The binder covered a largely helical surface on an XRE-family helix-turn-helix transcriptional regulator from Selenomonas, where leucines and aromatic side chains lay among glutamines and arginines. The target sequence may be just one domain of the protein.

Target: MNNEDAGTFCERINHLFRRFQSRPGMRGTQKEYRERLGVSEGQLKGWLLGKSEPSFDTLKKIARIEGVSVGWLIGEESPATDNSPAAQLYSRLSRADAQTVAQTEQFLNYLEYQKQVSEGENKGTGT

Starting minibinder, 82 residues: MKKFQEMSREERYRFLRSLARNIYDSLAAEGDEEEAIRLFRLFAEELEELIIDPEVKELYRRAFREVLEEVRREYERRLRAQ

Predicted complex (target, then binder):
Amino acid sequence: MNNEDAGTFCERINHLFRRFQSRPGMRGTQKEYRERLGVSEGQLKGWLLGKSEPSFDTLKKIARIEGVSVGWLIGEESPATDNSPAAQLYSRLSRADAQTVAQTEQFLNYLEYQKQVSEGENKGTGT
Amino acid sequence: MKKFQEMSREERYRFLRSLARNIYDSLAAEGDEEEAIRLFRLFAEELEELIIDPEVKELYRRAFREVLEEVRREYERRLRAQ
Repeated sequence: MNNEDAGTFCERINHLFRRFQSRPGMRGTQKEYRERLGVSEGQLKGWLLGKSEPSFDTLKKIARIEGVSVGWLIGEESPATDNSPAAQLYSRLSRADAQTVAQTEQFLNYLEYQKQVSEGENKGTGT
Repeated sequence: MKKFQEMSREERYRFLRSLARNIYDSLAAEGDEEEAIRLFRLFAEELEELIIDPEVKELYRRAFREVLEEVRREYERRLRAQ
């Protein structure tokens, strides 16, 4: 068990599962919840039991589906920062359609590529 | 399928225009166009800060400014039609 945020995500995902269970028309099983999140049985069980944490890409997916911030999920945000304009913006985009998410991911991949190339090339070609 | 870094300048511009429009449409889908315009501007500014290449940054600014102007005109015209 890690000393940092491992317990926080476990608490947050259990909170979200209980929220899911309170919705009318649902039996609230782990199967139903993992299907909502699009994750495996092993992933969800590990998270609920505090045995594992998701990848960053999976954190972003959970945040989008549940309408919460990644920072809240891992305990890096206080409740006060959840009200900031940036947090509100990211929360609304977490609900974007699949095409928009794919285009955004493509551009973010370019930004990561550009950053890596800039660091390597500038270092090698700097005067 | 083509990666952004493999695109020509013209292709990059068209991609950025499409991205900008789709981001706005996703924000506006929640039903508050005025708020969507406000959030679109904030997001556009934050994402711009991540761009290192000055040529890409210029294309991005142009594409997002043009979409912002388009959606503002559309919104203003709808208000007048009321």

At the outset, binder F4, F15, L16, L19, L47, I51 and Y60 gathered around target F107. The binder's first helix ran past target Q103, T100 and A96, while its second touched target L89 and L111. All structures and binding effects here were computed, and only experiments could confirm them. Each variant carried one or more swaps in the binder and was compared with the template, the best design up to that point.

## Variant 1: Q5M and D53G

Swapping Q5M and D53G together gave a poorer predicted binder. In the binder's opening loop, methionine lay against target Y110 and Y113, as glutamine had. Glycine lost the aspartate's faint contact with target Y110 and Q114, and binder F15 left target F107. Glycine may have loosened its loop, but the two effects could not be separated.

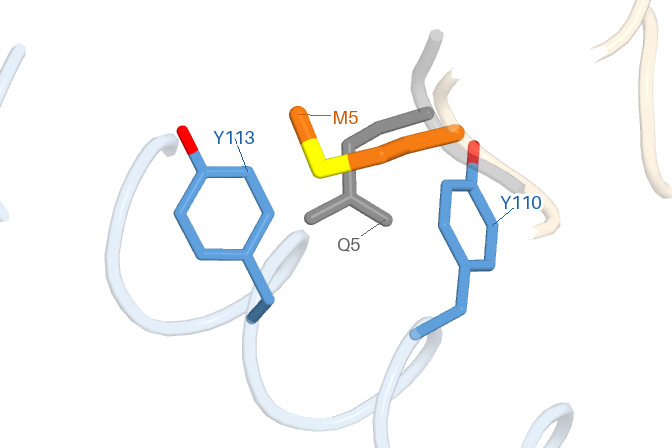
Q5M beside target Y110 and Y113, with the old side chain in gray, the new one in orange and target residues in blue. Dashes in these pictures mark polar contacts in a single prediction; a bond that most other predictions lack is treated as absent in the text.

## Variant 2: S26V

S26V left predicted affinity about the same. In the first helix, serine had rested on target A96, whereas valine reached target R92 and T100. Binder L27 also gained contacts with target L89 and R92. The rearrangement brought no net benefit, and the template stayed.

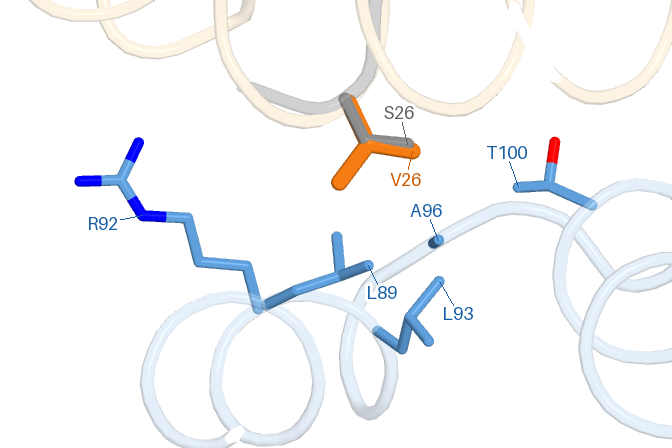
S26V with target L89, R92, L93, A96 and T100, the old binder overlaid on the new pose.

## Variant 3: G31M

The G31M variant was level with the template by the score and was not kept. Neither glycine nor methionine, in the loop after the first helix, made lasting contact with the target.

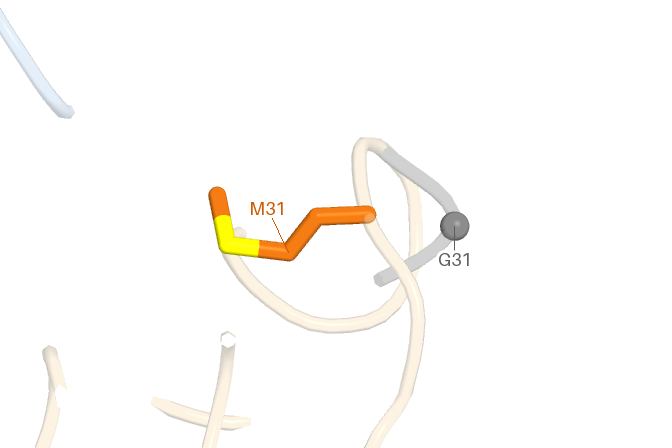
G31M, with no target residue near enough to draw.

## Variant 4: L42V and F43V

With L42V and F43V, predicted affinity was higher, and this variant became the template. In the second helix, V42 met target R36 where leucine had lacked a stable contact, and V43 kept the phenylalanine's contact with target L89.

Binder E30 gained a salt bridge to target R64, and binder S26 and R38 formed hydrogen bonds to the backbone of target A96 and E35, respectively. Binder L19 lost target T104. Smaller side chains may have let the helix settle differently, though neither swap could be credited alone.

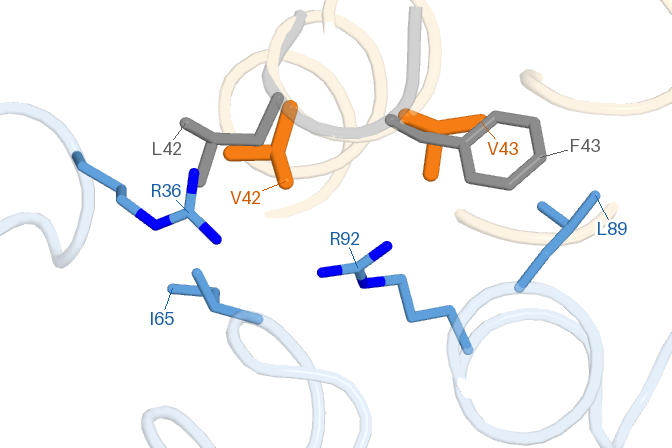
L42V and F43V with target R36, I65, L89 and R92, the old binder overlaid on the new pose.

## Variant 5: I52L

I52L made no appreciable difference to predicted affinity and was set aside. This loop residue kept its packing and backbone hydrogen bond with target Q114, and leucine also reached target K115. Binder E46 gained a salt bridge to target R23, while binder R38 lost target R36 and L37, perhaps an even trade.

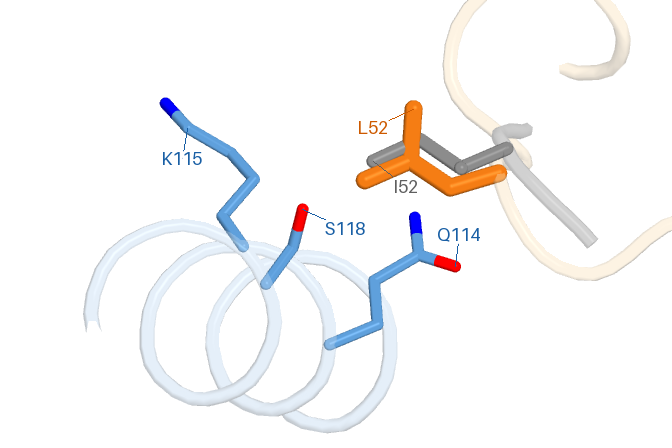
I52L near target Q114, K115 and S118.

## Variant 6: V43M

V43M produced a comparable predicted binder, so valine stayed. The longer, flexible methionine extended the contact from target L89 to R92 and L93, while binder S26 lost its hydrogen bond to target A96. The position appeared to accept either hydrophobic side chain.

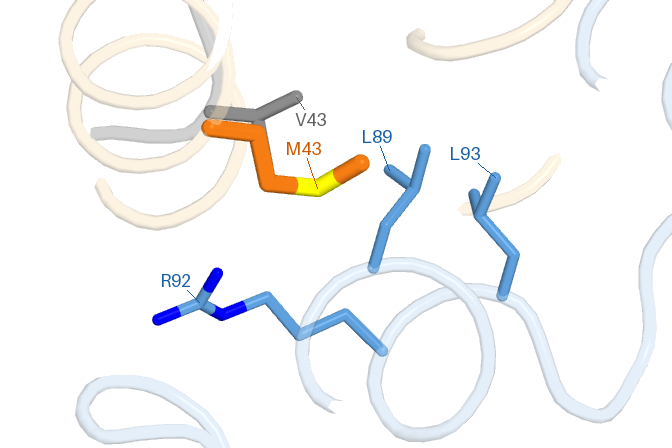
V43M with target L89, R92 and L93.

## Variant 7: S26V

On the template carrying V42 and V43, S26V was inferior by the score. Serine now hydrogen-bonded to the backbone of target A96, which valine, lacking a hydroxyl, could not do. Valine lay against target L93 instead, and the binder shifted: its I23 and L27 left L93, and its E30 lost target R64. Other variants had shed the serine's bond without penalty, so the wider displacement was the likelier cause.

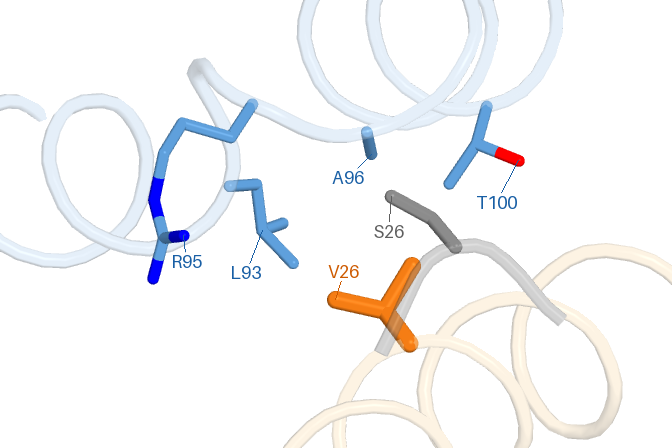
S26V with target L93, R95, A96 and T100.

## Variant 8: E45D

Predicted affinity held about steady with E45D, which was not adopted. Glutamate in the second helix had formed a salt bridge with target R23, but the shorter aspartate only grazed it. That charge pair seemed dispensable.

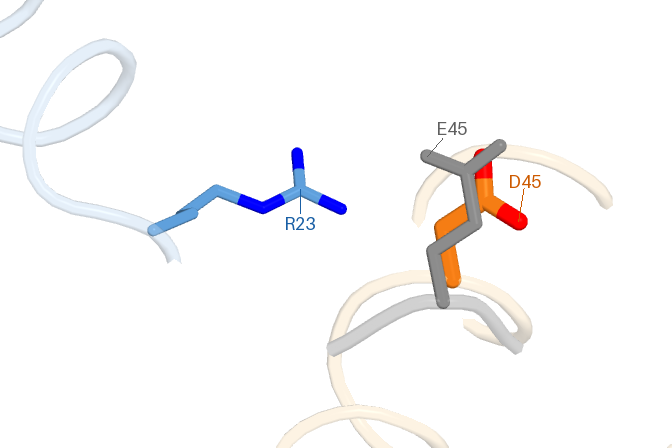
E45D beside target R23.

## Variant 9: E30D and Y60T

The pair E30D and Y60T lowered predicted affinity. Glutamate at the end of the first helix had bridged target R64 and R95, while aspartate paired with target R92 instead. In the third helix, threonine scarcely reached target F107, against which tyrosine had rested. Either the shorter acid or the missing aromatic ring could have been responsible.

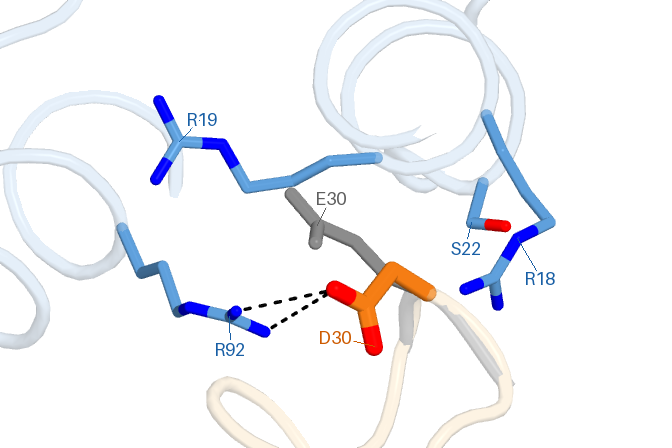
E30D with target R18, R19, S22 and R92, the old binder overlaid on the new pose.

## Variant 10: K2R

K2R tied with the template by the score, and lysine remained. Both residues bonded to target Q106 through the binder's backbone, which probably explained why exchanging one basic side chain for another mattered little.

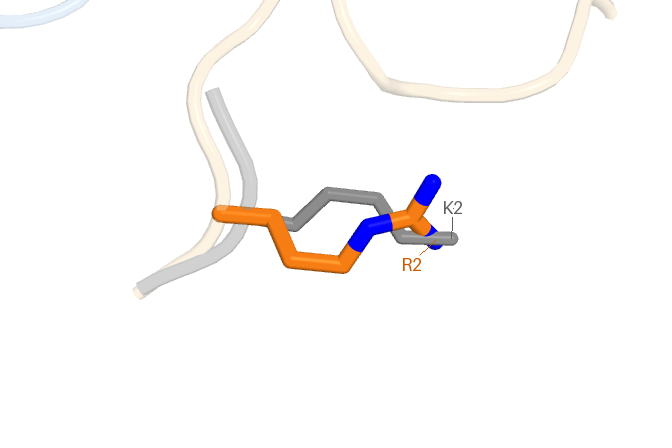
K2R, with no target residue within drawing range.

## Variant 11: A29E and I52L

Combining A29E with I52L gave a similar predicted binder, and neither swap was retained. Alanine in the first helix had made no consistent contact, and glutamate merely brushed target S94 and R95, forming no salt bridge. Leucine again preserved the contacts with target Q114.

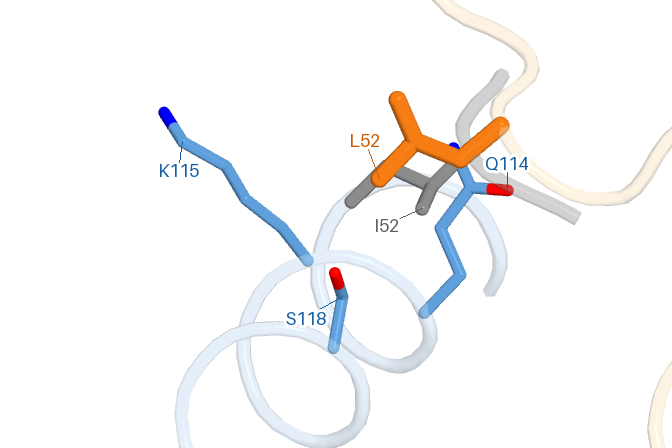
I52L alongside target Q114, K115 and S118.

## Variant 12: V42E and L50Y

The variant with V42E and L50Y was a poorer predicted binder. Glutamate exchanged valine's packing on target R36 for a salt bridge to target R92. At the end of the second helix, tyrosine kept leucine's contacts with target P85, L111 and Q114. The polar links from binder S26, E30 and R38 to target A96, R64 and E35 disappeared, possibly outweighing the new charge pair, though the blame could not be assigned to one swap.

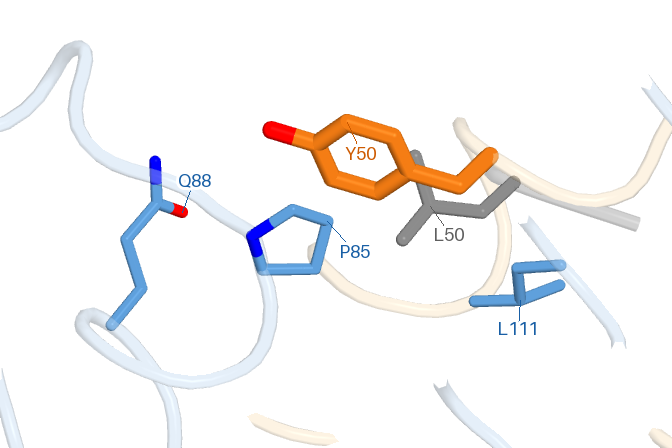
L50Y with target P85, Q88 and L111.

## Variant 13: V42R

Predicted affinity fell with V42R. Valine had touched target R36, but arginine found no stable partner, and the links from binder I23, S26 and E30 to target L93, A96 and R64 were lost. A long, positive side chain plausibly fitted badly near the target's own arginines.

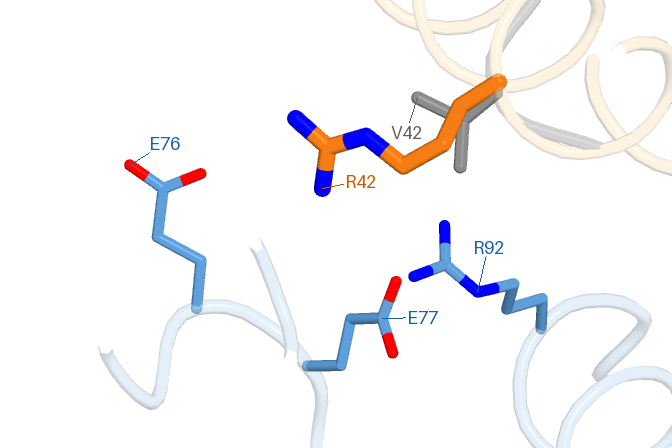
V42R with target E76, E77 and R92, the old binder overlaid on the new pose.

## Variant 14: G31M

Tried with V42 and V43 in place, G31M was superior by the score and joined the template. Methionine only skimmed target R64, where glycine had made no lasting contact. Binder S26 moved its hydrogen bond from target A96 to T100, binder V43 and E46 gained packing on target R92 and R23, and binder L27 loosened from target L93. Since the same swap had earlier been neutral, the benefit seemed to depend on context and may have been indirect.

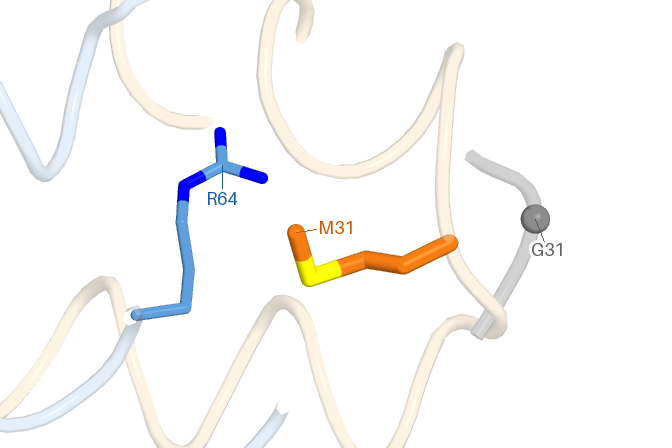
G31M near target R64.

## Variant 15: L47A

L47A gave a much poorer predicted binder. Leucine in the second helix had spanned target L89 and F107, and alanine held neither. Binder S26, R38 and L39 also lost contacts with target T100, G38 and R64. The lone methyl group probably left a gap in the hydrophobic center of the interface.

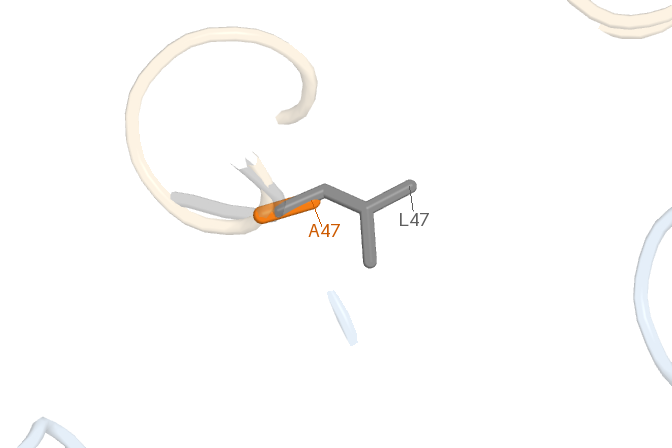
L47A, the old binder overlaid on the new pose, with no target residue close enough to show.

## Variant 16: F4L

F4L was inferior by the score. Leucine in the opening loop touched target F107 and Y110 just as phenylalanine had, so the contacts did not explain the decline. A flat ring may simply have suited those aromatic partners better.

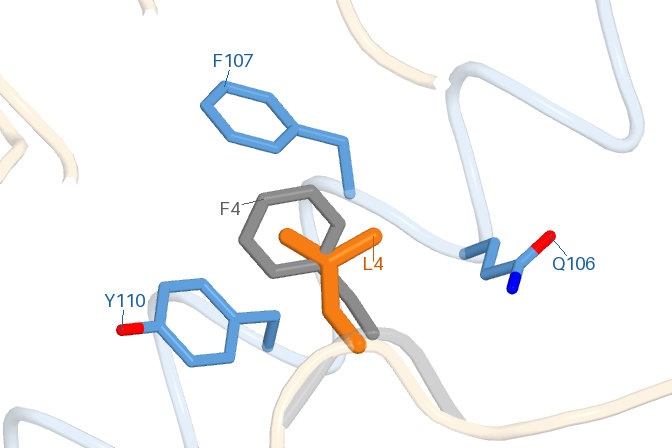
F4L with target Q106, F107 and Y110.

## Variant 17: L27T and L50W

Predicted affinity was far lower with L27T and L50W. In the first helix, leucine had lightly touched target R64, R92 and L93, and threonine still grazed the last two. Tryptophan kept the contacts with target P85, L111 and Q114, but binder M1, S26 and V43 lost target Q106, T100 and R92. Tryptophan's bulk or threonine's weaker helix preference might have disturbed the fit; the contacts did not settle which.

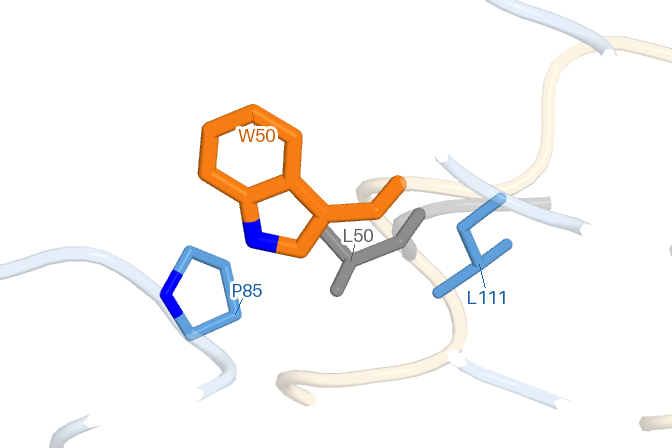
L50W against target P85 and L111.

## Variant 18: E35K and I52L

Together, E35K and I52L were far inferior by the score. Binder E35, in the second helix, had formed a salt bridge with target K61. Lysine instead bonded to the backbone of target Q21 and M26, and the binder moved, bringing its R41 close to the like-charged target R18. Leucine kept target Q114 but lost K115. Because I52L had been neutral on an earlier template, the charge reversal was the likelier cause.

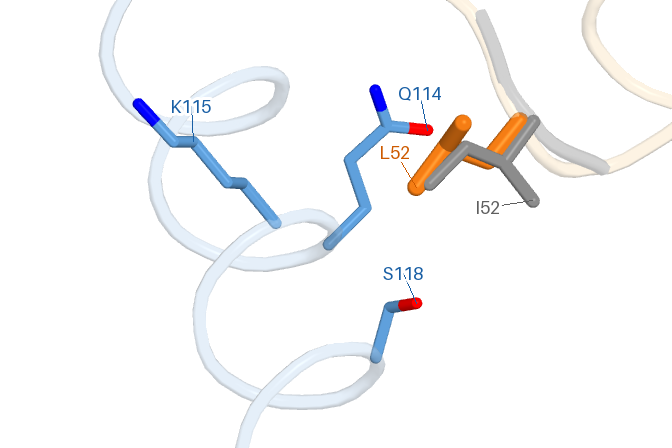
I52L with target Q114, K115 and S118, the old binder overlaid on the new pose.

## Variant 19: V42I

V42I resulted in lower predicted affinity. Isoleucine touched target R36 as valine had, and binder M31 settled against target R64. However, binder S26, E30 and R38 lost their polar links to target T100, R64 and E35, suggesting that even one extra carbon altered how the helix sat.

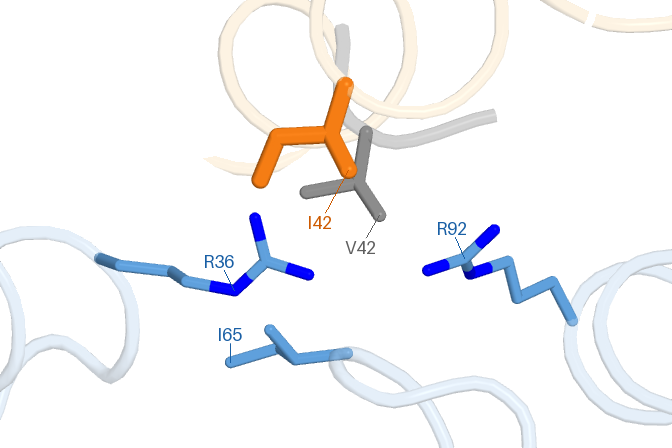
V42I with target R36, I65 and R92.

## The resulting design

The best design was variant 14, carrying G31M, L42V and F43V. It was a far better predicted binder than the starting sequence, and its interface was modelled with confidence.

Final sequence: MKKFQEMSREERYRFLRSLARNIYDSLAAEMDEEEAIRLFRVVAEELEELIIDPEVKELYRRAFREVLEEVRREYERRLRAQ

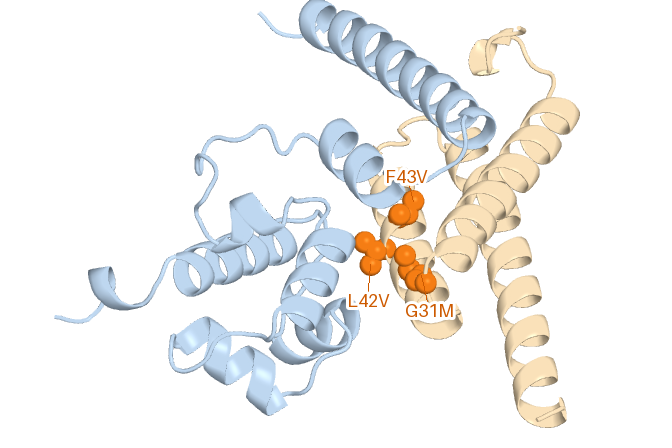
The final complex, with the target in pale blue, the binder in pale orange and side chains that differ from the start as orange spheres.

## What the target favored

The predictions favored substantial hydrophobic side chains around target F107, Y110 and L89. The clearest cases were leucine over alanine at binder position 47 and phenylalanine over leucine at 4, with binder F15, L16, L19, I51 and Y60 completing the cluster. Binder position 42 did best with a small valine, 43 accepted valine or methionine, and methionine at 31 helped once both valines were present.

Around that center, the predictions favored glutamates at binder positions 30 and 35, facing target R64, R95 and K61, and serine at 26, although the evidence for the glutamates came from paired swaps. Conservative changes at binder positions 2, 45 and 52 were tolerated. They argued against shrinking the central hydrophobic residues, enlarging position 42, or placing positive charge opposite the target's basic patch. Aromatic rings at binder position 50 also appeared only in poorer predicted binders, but were never tried alone.